Scientist: How does a nanobody grip a surface where greasy side chains lie among lysines and acids, when burying an unpaired polar group costs energy? That is the problem on UPF0102 protein EYP82_06260, from Aquificota.

The target sequence, possibly a single domain, is MNKRKIGIQKENLAVNYLKNKGYKIIKQNFYTKYGEIDIIAKNKDTLVFIEVRSKSYNKFGTPEETINKTKQRKIINTAKIFLKNYNLDFEEIRFDVIAIFEENINHIENAFHLE

The starting nanobody is QVQLQESGGGLVQAGGSLRLTCALSERAASMSQLGWFRQPPGKEREFVASLYRSSFYIHYTDSVKGRFTISRDNAENTLYLQMNSLKTEDTAVYYCAAARRFRLDDPEEYDYWGQGTQVTVSS

Here is the predicted structure of the unmutated complex.
């Protein structure tokens, strides 16, 4: 199974998880020259930008669920392009991570903040 | 109640600078979307600049990019518009505005407005 098929399977798991939690999926796989966002969804009045990834572990065998600053900047800049081009109605924004290992989902809300 | 009050307008020569101030009530300062608009003589109100969530998303109309800077001071509940390299076409009544929800550049989508301050740029 090639890596593209594995990535699609994980994204589908995340989408189904989000729908079951009451999120409305707005956009998947939004690409720009600055970066990409895997899922953009809305939960009530909150627009949520979601990174989907495999669970990873650091060299000590503990889960590594944070996003490095470079990736954070790419996601933020891509979100700004999305907001300029899509006239959506919302109050708040949020940046989440969905980490998947096999079929186990760890959803990290507010994985990072603006600042 | 949501209240906004502009100040700092006046007469300035082309090439000069002005800093507009928008005093925000506590309720206005709690709004996510703040913006500046202007109404030139004989024209409709037009977008100048906005910011969402303090500094997350800042947008300018093309004619003011590089010359104007929108900012806010959360401790003073104040929104600013620093206007540099002023041109005669910048002459207008300037308004600050607020909304609870994300907006772009459409004045009809902003819910709360100040009363305006006149900026006149002479050649």
């Amino acid at each position: 199974m090639n890596k593209r098929k594995i990535g699609i399977q994980k994204e589908n798991l995340a989408v189904n998880y989000l729908k079951n939690k009451g999120y409305k999926i707005i956009k998947q796989n939004f690409y720009t020259k600055y970066g990409e966002i895997d899922i953009i969804a809305k939960n009530k009045d909150t627009l949520v930008f979601i990174e989907v990834r495999s669970k990873s572990y650091n060299k000590f065998g503990t889960p590594e669920e944070t996003i490095n600053k470079t990736k954070q900047r790419k996601i933020i800049n891509t979100a700004k392009i999305f907001l300029k081009n899509y006239n959506l109605d919302f109050e708040e924004i949020r940046f989440d991570v969905i980490a998947i290992f096999e079929e186990n989902i760890n959803h990290i809300e507010n994985a990072f903040h603006l600042e | 109640q949501v209240q906004l009050q502009e100040s700092g307008g006046g007469l300035v020569q082309a090439g000069g600078s002005l800093r507009l101030t928008c005093a925000l009530s506590e309720r206005a300062a709690s709004m996510s979307q703040l913006g500046w608009f202007r109404q030139p003589p004989g024209k409709e109100r037009e977008f100048v600049a906005s910011l969402y969530r303090s500094s997350f998303y800042i947008h300018y109309t093309d004619s003011v990019k590089g010359r104007f800077t929108i900012s806010r001071d959360n401790a003073e509940n104040t929104l600013y518009l620093q206007m540099n390299s002023l041109k005669t076409e910048d002459t207008a009544v300037y308004y600050c505005a607020a909304a609870r929800r994300f907006r772009l550049d459409d004045p009809e989508e902003y819910d709360y407005w100040g009363q305006g301050t006149q900026v006149t740029v002479s050649s």

Colleague: Every structure here, and every gain, loss or tie, is a computed estimate rather than a measurement. Numbering is sequential along each chain, with no antibody scheme. Substitutions are always in the nanobody, and the residues they contact are the target's. The best design so far is the baseline.

Scientist: The first round changes Ala28 to Ile in CDR1 and Tyr57 to Phe in CDR2. What happens?

Colleague: Ala28 has no lasting contact, while Tyr57 lies against the target's helical Lys80 and Lys84. The pair is disfavored by the calculation. No reliable binding mode emerges, so contacts cannot explain why.

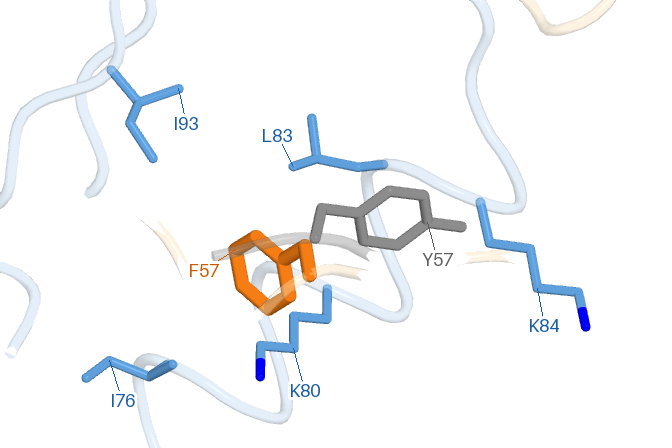
Tyr57 to Phe, overlaid on the baseline pose near target Lys80, Leu83 and Lys84, with the old side chain gray, the new one orange and target residues blue. These views use one predicted model apiece and draw its polar contacts as dashes; the discussion ignores those that don't recur across predictions.

Scientist: What about Phe56 to Val with Leu104 to Trp?

Colleague: Phe56, in CDR2, nestles among Ile76, Lys80, Leu83, Ile93, Phe95 and Leu114; Leu104, in CDR3, has no steady partner. This underperforms in silico, and its placement is uncertain. Valine may be too small for that largely hydrophobic patch, though the tryptophan could also matter.

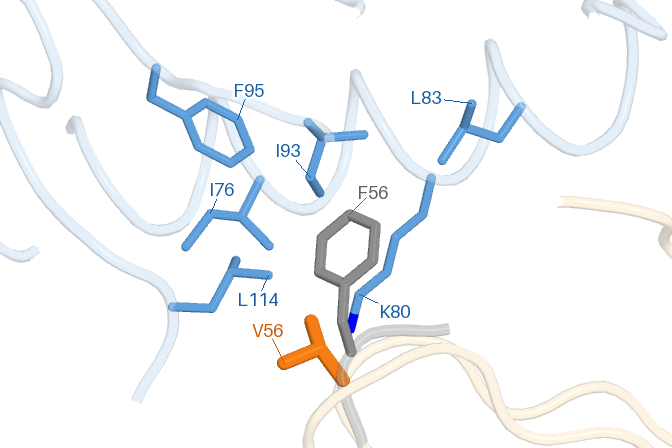
Phe56 to Val, overlaid on the baseline pose near target Ile76, Leu83 and Phe95.

Scientist: And Ala28 to Ile with Tyr52 to Phe?

Colleague: Tyr52, in CDR2, rests on Phe90 and Ile93 and hydrogen-bonds to the Glu91 backbone. The combination is predicted to be harmful. Phenylalanine lacks the hydroxyl, but with no dependable pose, neither substitution can be blamed.

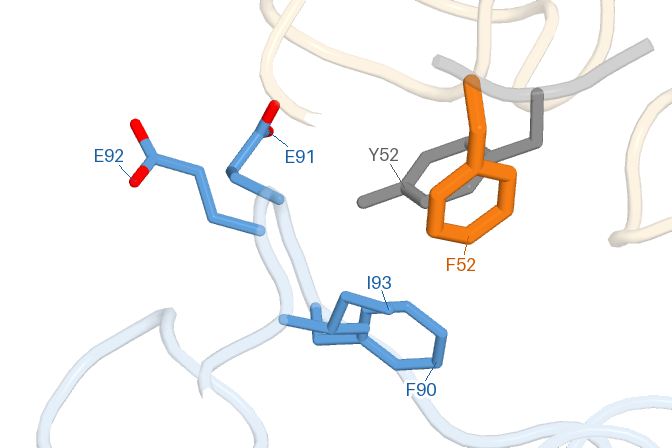
Tyr52 to Phe beside target Phe90, Glu91 and Ile93.

Scientist: Suppose we take Phe56 to Gln, Arg100 to Gln and Phe102 to Tyr.

Colleague: Phe56 fills the hydrophobic patch. In CDR3, Arg100 grazes Glu91, and Phe102 meets Phe90 through packing and a backbone hydrogen bond. The calculation disfavors the trio and cannot place it confidently. A polar amide plausibly suits that patch poorly.

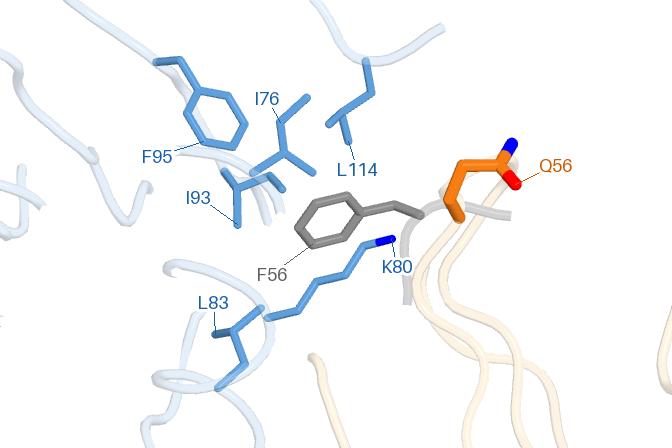
Phe56 to Gln, overlaid on the baseline pose near target Ile76, Ile93 and Phe95.

Scientist: How does Tyr52 to Phe fare with Asp105 to Glu?

Colleague: Tyr52 has its ring contacts and hydrogen bond; Asp105, in CDR3, has no stable contact. This outperforms in silico and becomes the baseline. Phe52 keeps Phe90 and Ile93 without the hydrogen bond, suggesting the ring is what matters. Glu105 finds no partner. The nanobody's Leu104 gains Asn87, while its Tyr57 leaves Lys80.

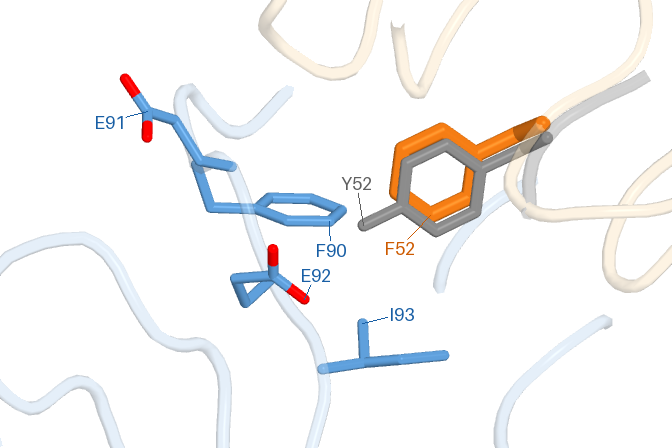
Tyr52 to Phe with target Phe90, Glu91 and Ile93.

Scientist: On that baseline, what do Ala28 to Ile and Tyr57 to Phe do?

Colleague: Ala28 still lacks a partner, and Tyr57 leans only on Lys84. They are strongly disfavored by the calculation, with no trustworthy pose. Every variant with Ile28 has lost, which casts suspicion on it without isolating it.

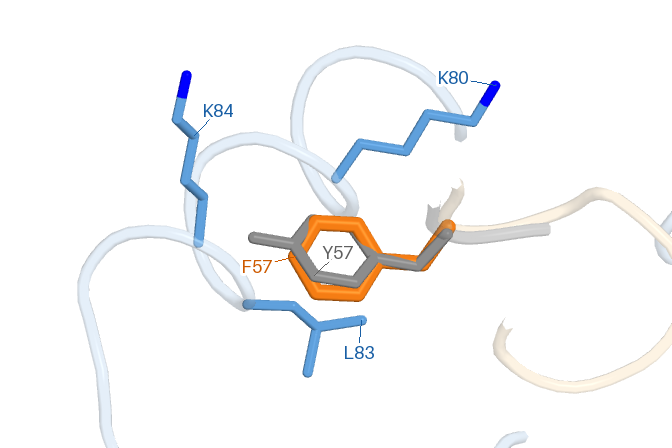
Tyr57 to Phe near target Lys80, Leu83 and Lys84.

Scientist: What of Phe52 to Tyr with Glu109 to Asp?

Colleague: Phe52 sits on Phe90 and Ile93; Glu109, in CDR3, makes no lasting contact. The pair underperforms in silico. The hydrogen bond to Glu91 returns, but the nanobody's Phe56 loses Phe95 and its Leu104 loses Asn87. A new hydrogen bond may not repay lost packing.

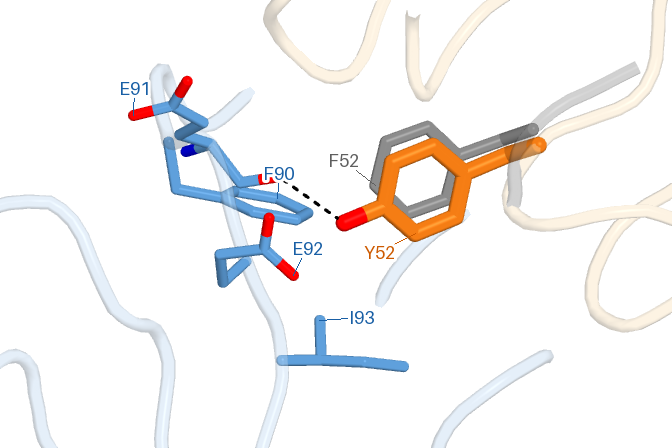
Phe52 to Tyr beside target Phe90, Glu91 and Ile93.

Scientist: And Phe52 to Leu with Arg100 to Leu?

Colleague: Phe52 covers Phe90 and Ile93, and Arg100 brushes Glu91. These are predicted to be very harmful, and the complex is left uncertain. Leucine may be a poor stand-in for a flat ring, and a charge near the acid disappears too.

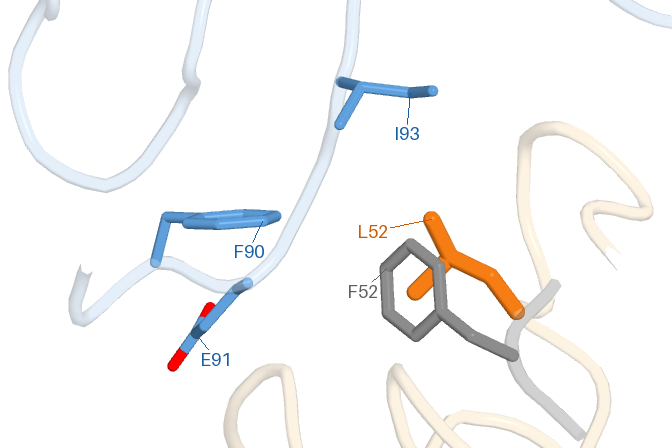
Phe52 to Leu near target Phe90, Glu91 and Ile93.

Scientist: Next come Ser32 to Arg, Ser54 to Leu and Leu104 to Phe.

Colleague: Ser32, in CDR1, skims Glu91; Ser54, in CDR2, has no steady partner; Leu104 touches Asn87. The calculation heavily disfavors the set and settles on no pose. All three grow larger, so crowding is one possibility.

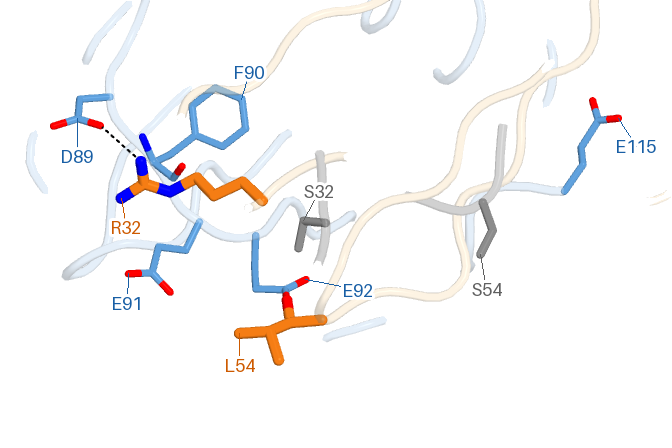
Ser32 to Arg and Ser54 to Leu near target Glu91, Glu92 and Glu115.

Scientist: What about Gln33 to Thr, Tyr57 to Phe and Glu109 to Leu?

Colleague: Of these, only Tyr57 has a steady contact, with Lys84. The set is predicted to be helpful and is carried forward. Phe57 spans Lys80, Leu83 and Lys84, and the nanobody's Phe102 gains Leu83, although its Arg101 stops packing against Glu91. A ring without a hydroxyl probably suits the leucine and the lysines' hydrocarbon stems. Thr33 and Leu109 find no partner but could contribute indirectly.

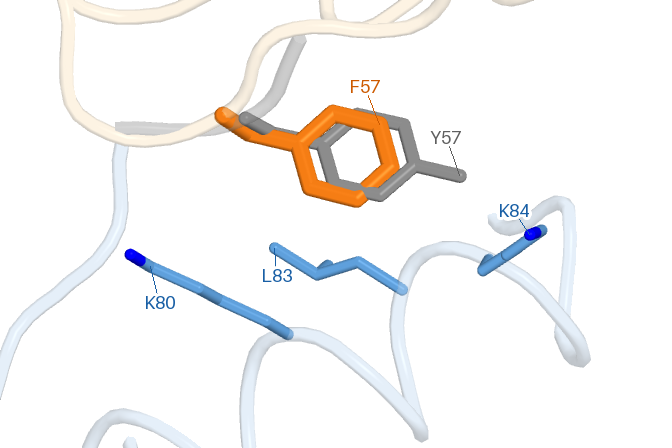
Tyr57 to Phe against target Lys80, Leu83 and Lys84.

Scientist: Then Phe57 to Tyr with Arg100 to Thr?

Colleague: Phe57 lies along that helix, and Arg100 now forms a salt bridge with Glu91. The result is disfavored by the calculation. Tyr57 keeps only Lys80, Thr100 hardly reaches Glu91, and the nanobody's Phe102 loses Leu83. Either reduced packing or the missing charge pair could be responsible.

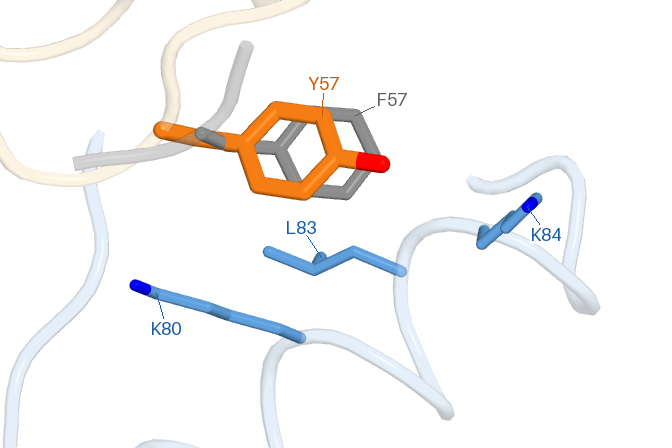
Phe57 to Tyr beside target Lys80, Leu83 and Lys84.

Scientist: How about Phe56 to Tyr, Phe57 to Leu and Arg101 to Ser?

Colleague: The rings cover the hydrophobic patch and the helix. Arg101, in CDR3, pairs with Asp45 and Asp89, despite the target's Lys42 nearby. This underperforms badly in silico, without a credible pose. Disturbing the packing and salt bridges together is probably too much.

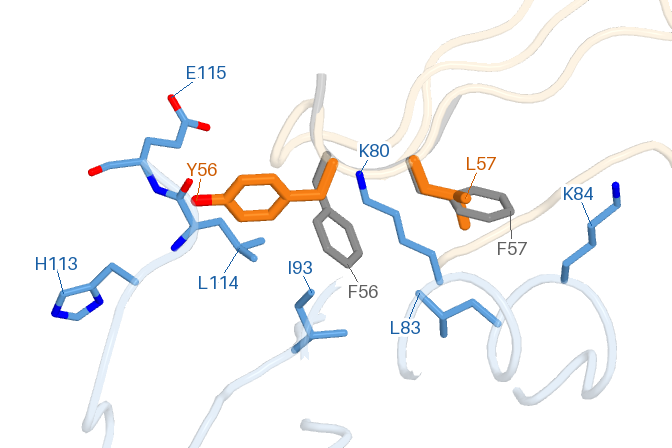
Phe56 to Tyr and Phe57 to Leu, overlaid on the baseline pose near target Lys80, Leu83 and Ile93.

Scientist: And Phe52 to Ile with Leu104 to Tyr?

Colleague: Phe52 contacts Phe90 and Ile93, and Leu104 contacts Asn87. The pair is predicted to be very harmful and cannot be placed reliably. It echoes earlier losses involving an aliphatic residue at nanobody position 52 or an aromatic at 104, so either is suspect.

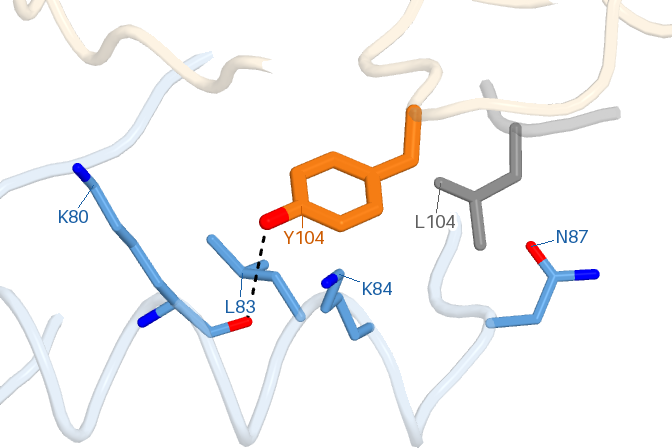
Leu104 to Tyr near target Leu83, Lys84 and Asn87.

Scientist: What do Arg53 to Lys and His59 to Trp do in CDR2?

Colleague: Arg53 forms a salt bridge with Glu92, and His59 just grazes Lys84. The pair is favored by the calculation and joins the baseline. Lys53 keeps the bridge and adds packing against Glu92, while Trp59 spreads over Lys80, Leu83 and Lys84. The loop rearranges: its Phe57 reaches Ile76 and Ala79, and its Phe56 trades Lys80 and Leu83 for Glu115. Broader coverage of the helix is a likely reason, though the two substitutions share the credit.

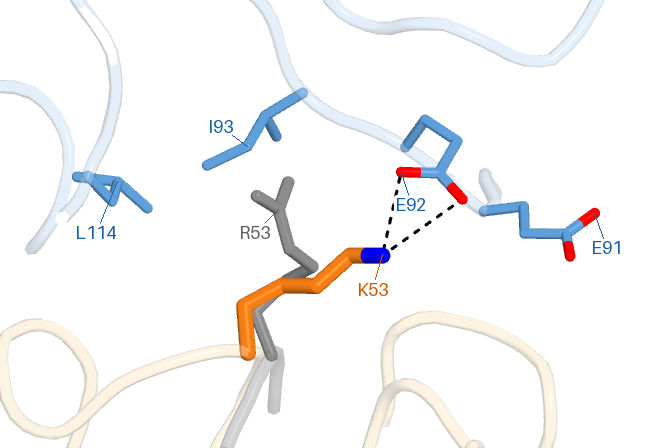
Arg53 to Lys near target Glu91, Glu92 and Ile93.

Scientist: From there, Phe57 to Tyr with Leu104 to Ala?

Colleague: Phe57 now occupies the patch of Ile76, Ala79, Lys80, Leu83, Ile93, Phe95 and Leu114, and Leu104 rests on Lys84. The calculation strongly disfavors this. Tyr57 retains only Leu83, Ala104 has no stable contact, and the nanobody's Ile58 loses a backbone hydrogen bond to Lys80. A hydroxyl is presumably costly to bury there.

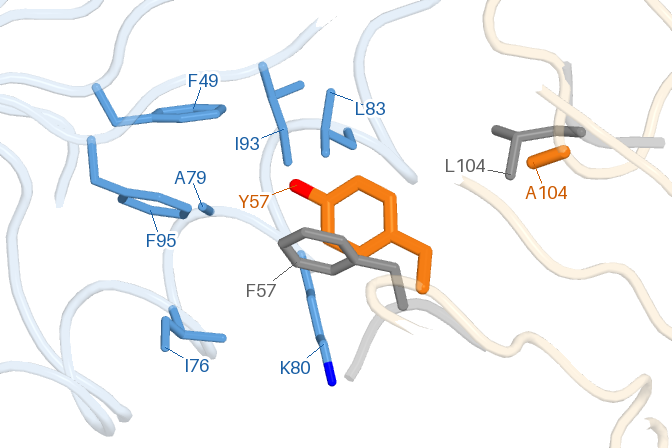
Phe57 to Tyr and Leu104 to Ala, with target Ile76, Leu83, Ile93 and Phe95.

Scientist: What about Ser32 to Pro with Trp59 to His?

Colleague: Ser32 now hydrogen-bonds to the Glu91 backbone, and Trp59 covers Lys80, Leu83 and Lys84. This is predicted to be harmful. Proline cannot donate that bond, and His59 loses hold of the helix. The nanobody's Phe56 returns to Lys80 and Leu83 as its Phe57 leaves Ile76, suggesting that tryptophan supports the rearranged loop.

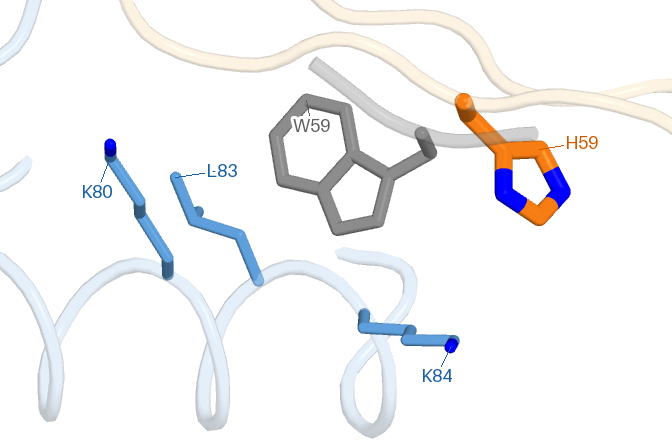
Trp59 to His beside target Lys80, Leu83 and Lys84.

Scientist: And Phe57 to Trp with Leu104 to Phe?

Colleague: Phe57 sits in the hydrophobic patch, with Leu104 against Lys84. The variant underperforms severely in silico, and its pose is unresolved. Tryptophan may overfill the patch, but Phe104 also appears in an earlier large loss.

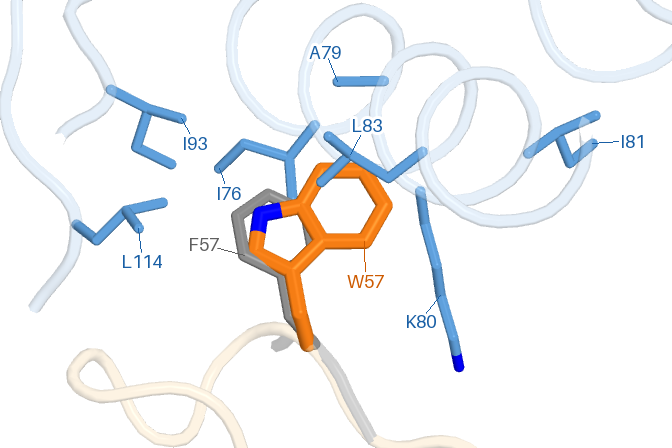
Phe57 to Trp, overlaid on the baseline pose near target Ile76, Ala79 and Leu83.

Scientist: How do Arg101 to Tyr and Phe102 to Trp fare?

Colleague: Arg101 bridges to Asp45 and Asp89, and Phe102 contacts Leu83 and Phe90. They are heavily disfavored by the calculation. Trp102 keeps those contacts and the backbone hydrogen bond. Tyr101 lies against Asp89, Phe90 and Glu91 but forms no salt bridges, and the nanobody's Phe57 loses Ile76 and Ala79. Packing apparently cannot replace charge pairing here.

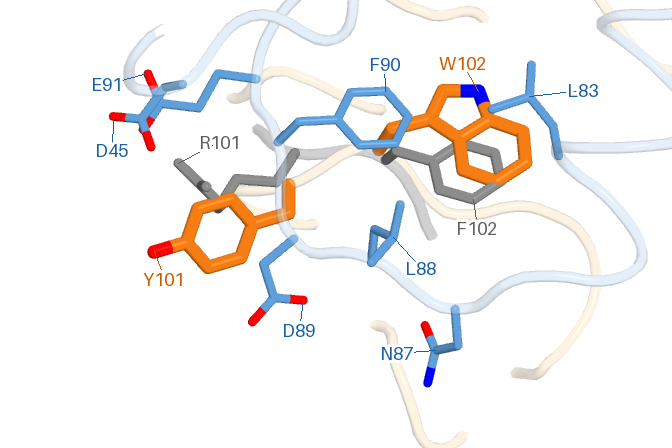
Arg101 to Tyr and Phe102 to Trp near target Asp45, Asp89 and Phe90.

Scientist: What of Ser32 to Pro, Thr33 to Asn and Trp59 to His?

Colleague: Ser32 bonds to Glu91, Thr33 has no steady partner, and Trp59 covers the helix. Together they are predicted to be very harmful. The hydrogen bond and the tryptophan's contacts vanish again. Adding Asn33 deepens the earlier loss, yet it has no lasting contact, so its effect may be on loop shape.

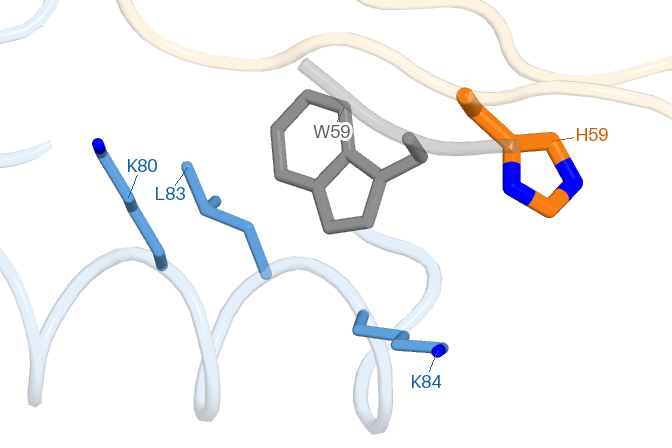
Trp59 to His near target Lys80, Leu83 and Lys84.

Scientist: Which design is best overall?

Colleague: The one carrying Thr33, Phe52, Lys53, Phe57, Trp59, Glu105 and Leu109. The calculation strongly favors it over the start, with moderate confidence in the interface, though real binding is unknown.

Its sequence is QVQLQESGGGLVQAGGSLRLTCALSERAASMSTLGWFRQPPGKEREFVASLFKSSFFIWYTDSVKGRFTISRDNAENTLYLQMNSLKTEDTAVYYCAAARRFRLEDPELYDYWGQGTQVTVSS

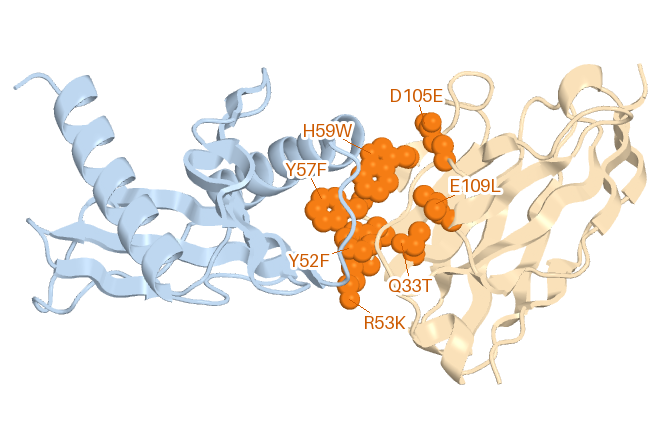
The final complex, with the target pale blue, the nanobody pale orange and side chains that differ from the start as orange spheres.

Scientist: So what does this target want from a binder?

Colleague: The predictions favor an aromatic core with charged edges. The nanobody's Phe57 fills the patch around target Ile76, Leu83, Ile93 and Phe95, with its own Phe56 alongside and Trp59 across the helix. Its Phe52 and Phe102 flank target Phe90. Positive side chains meet the target's acids: Lys53 with Glu92, Arg100 with Glu91, Arg101 with Asp45 and Asp89, and Arg103 with Asp89. The nanobody's Ser32 bonds to the Glu91 backbone, while its Leu104 and Glu105 meet target Lys84.

Because substitutions come in groups, the warnings are inferences. In the nanobody, the predictions argue against Ile28, losing the ring at 52, small or polar residues at 56, a hydroxyl or extra bulk at 57, histidine at 59, aromatics at 104, and removing the positive charges that face the target's acidic loops.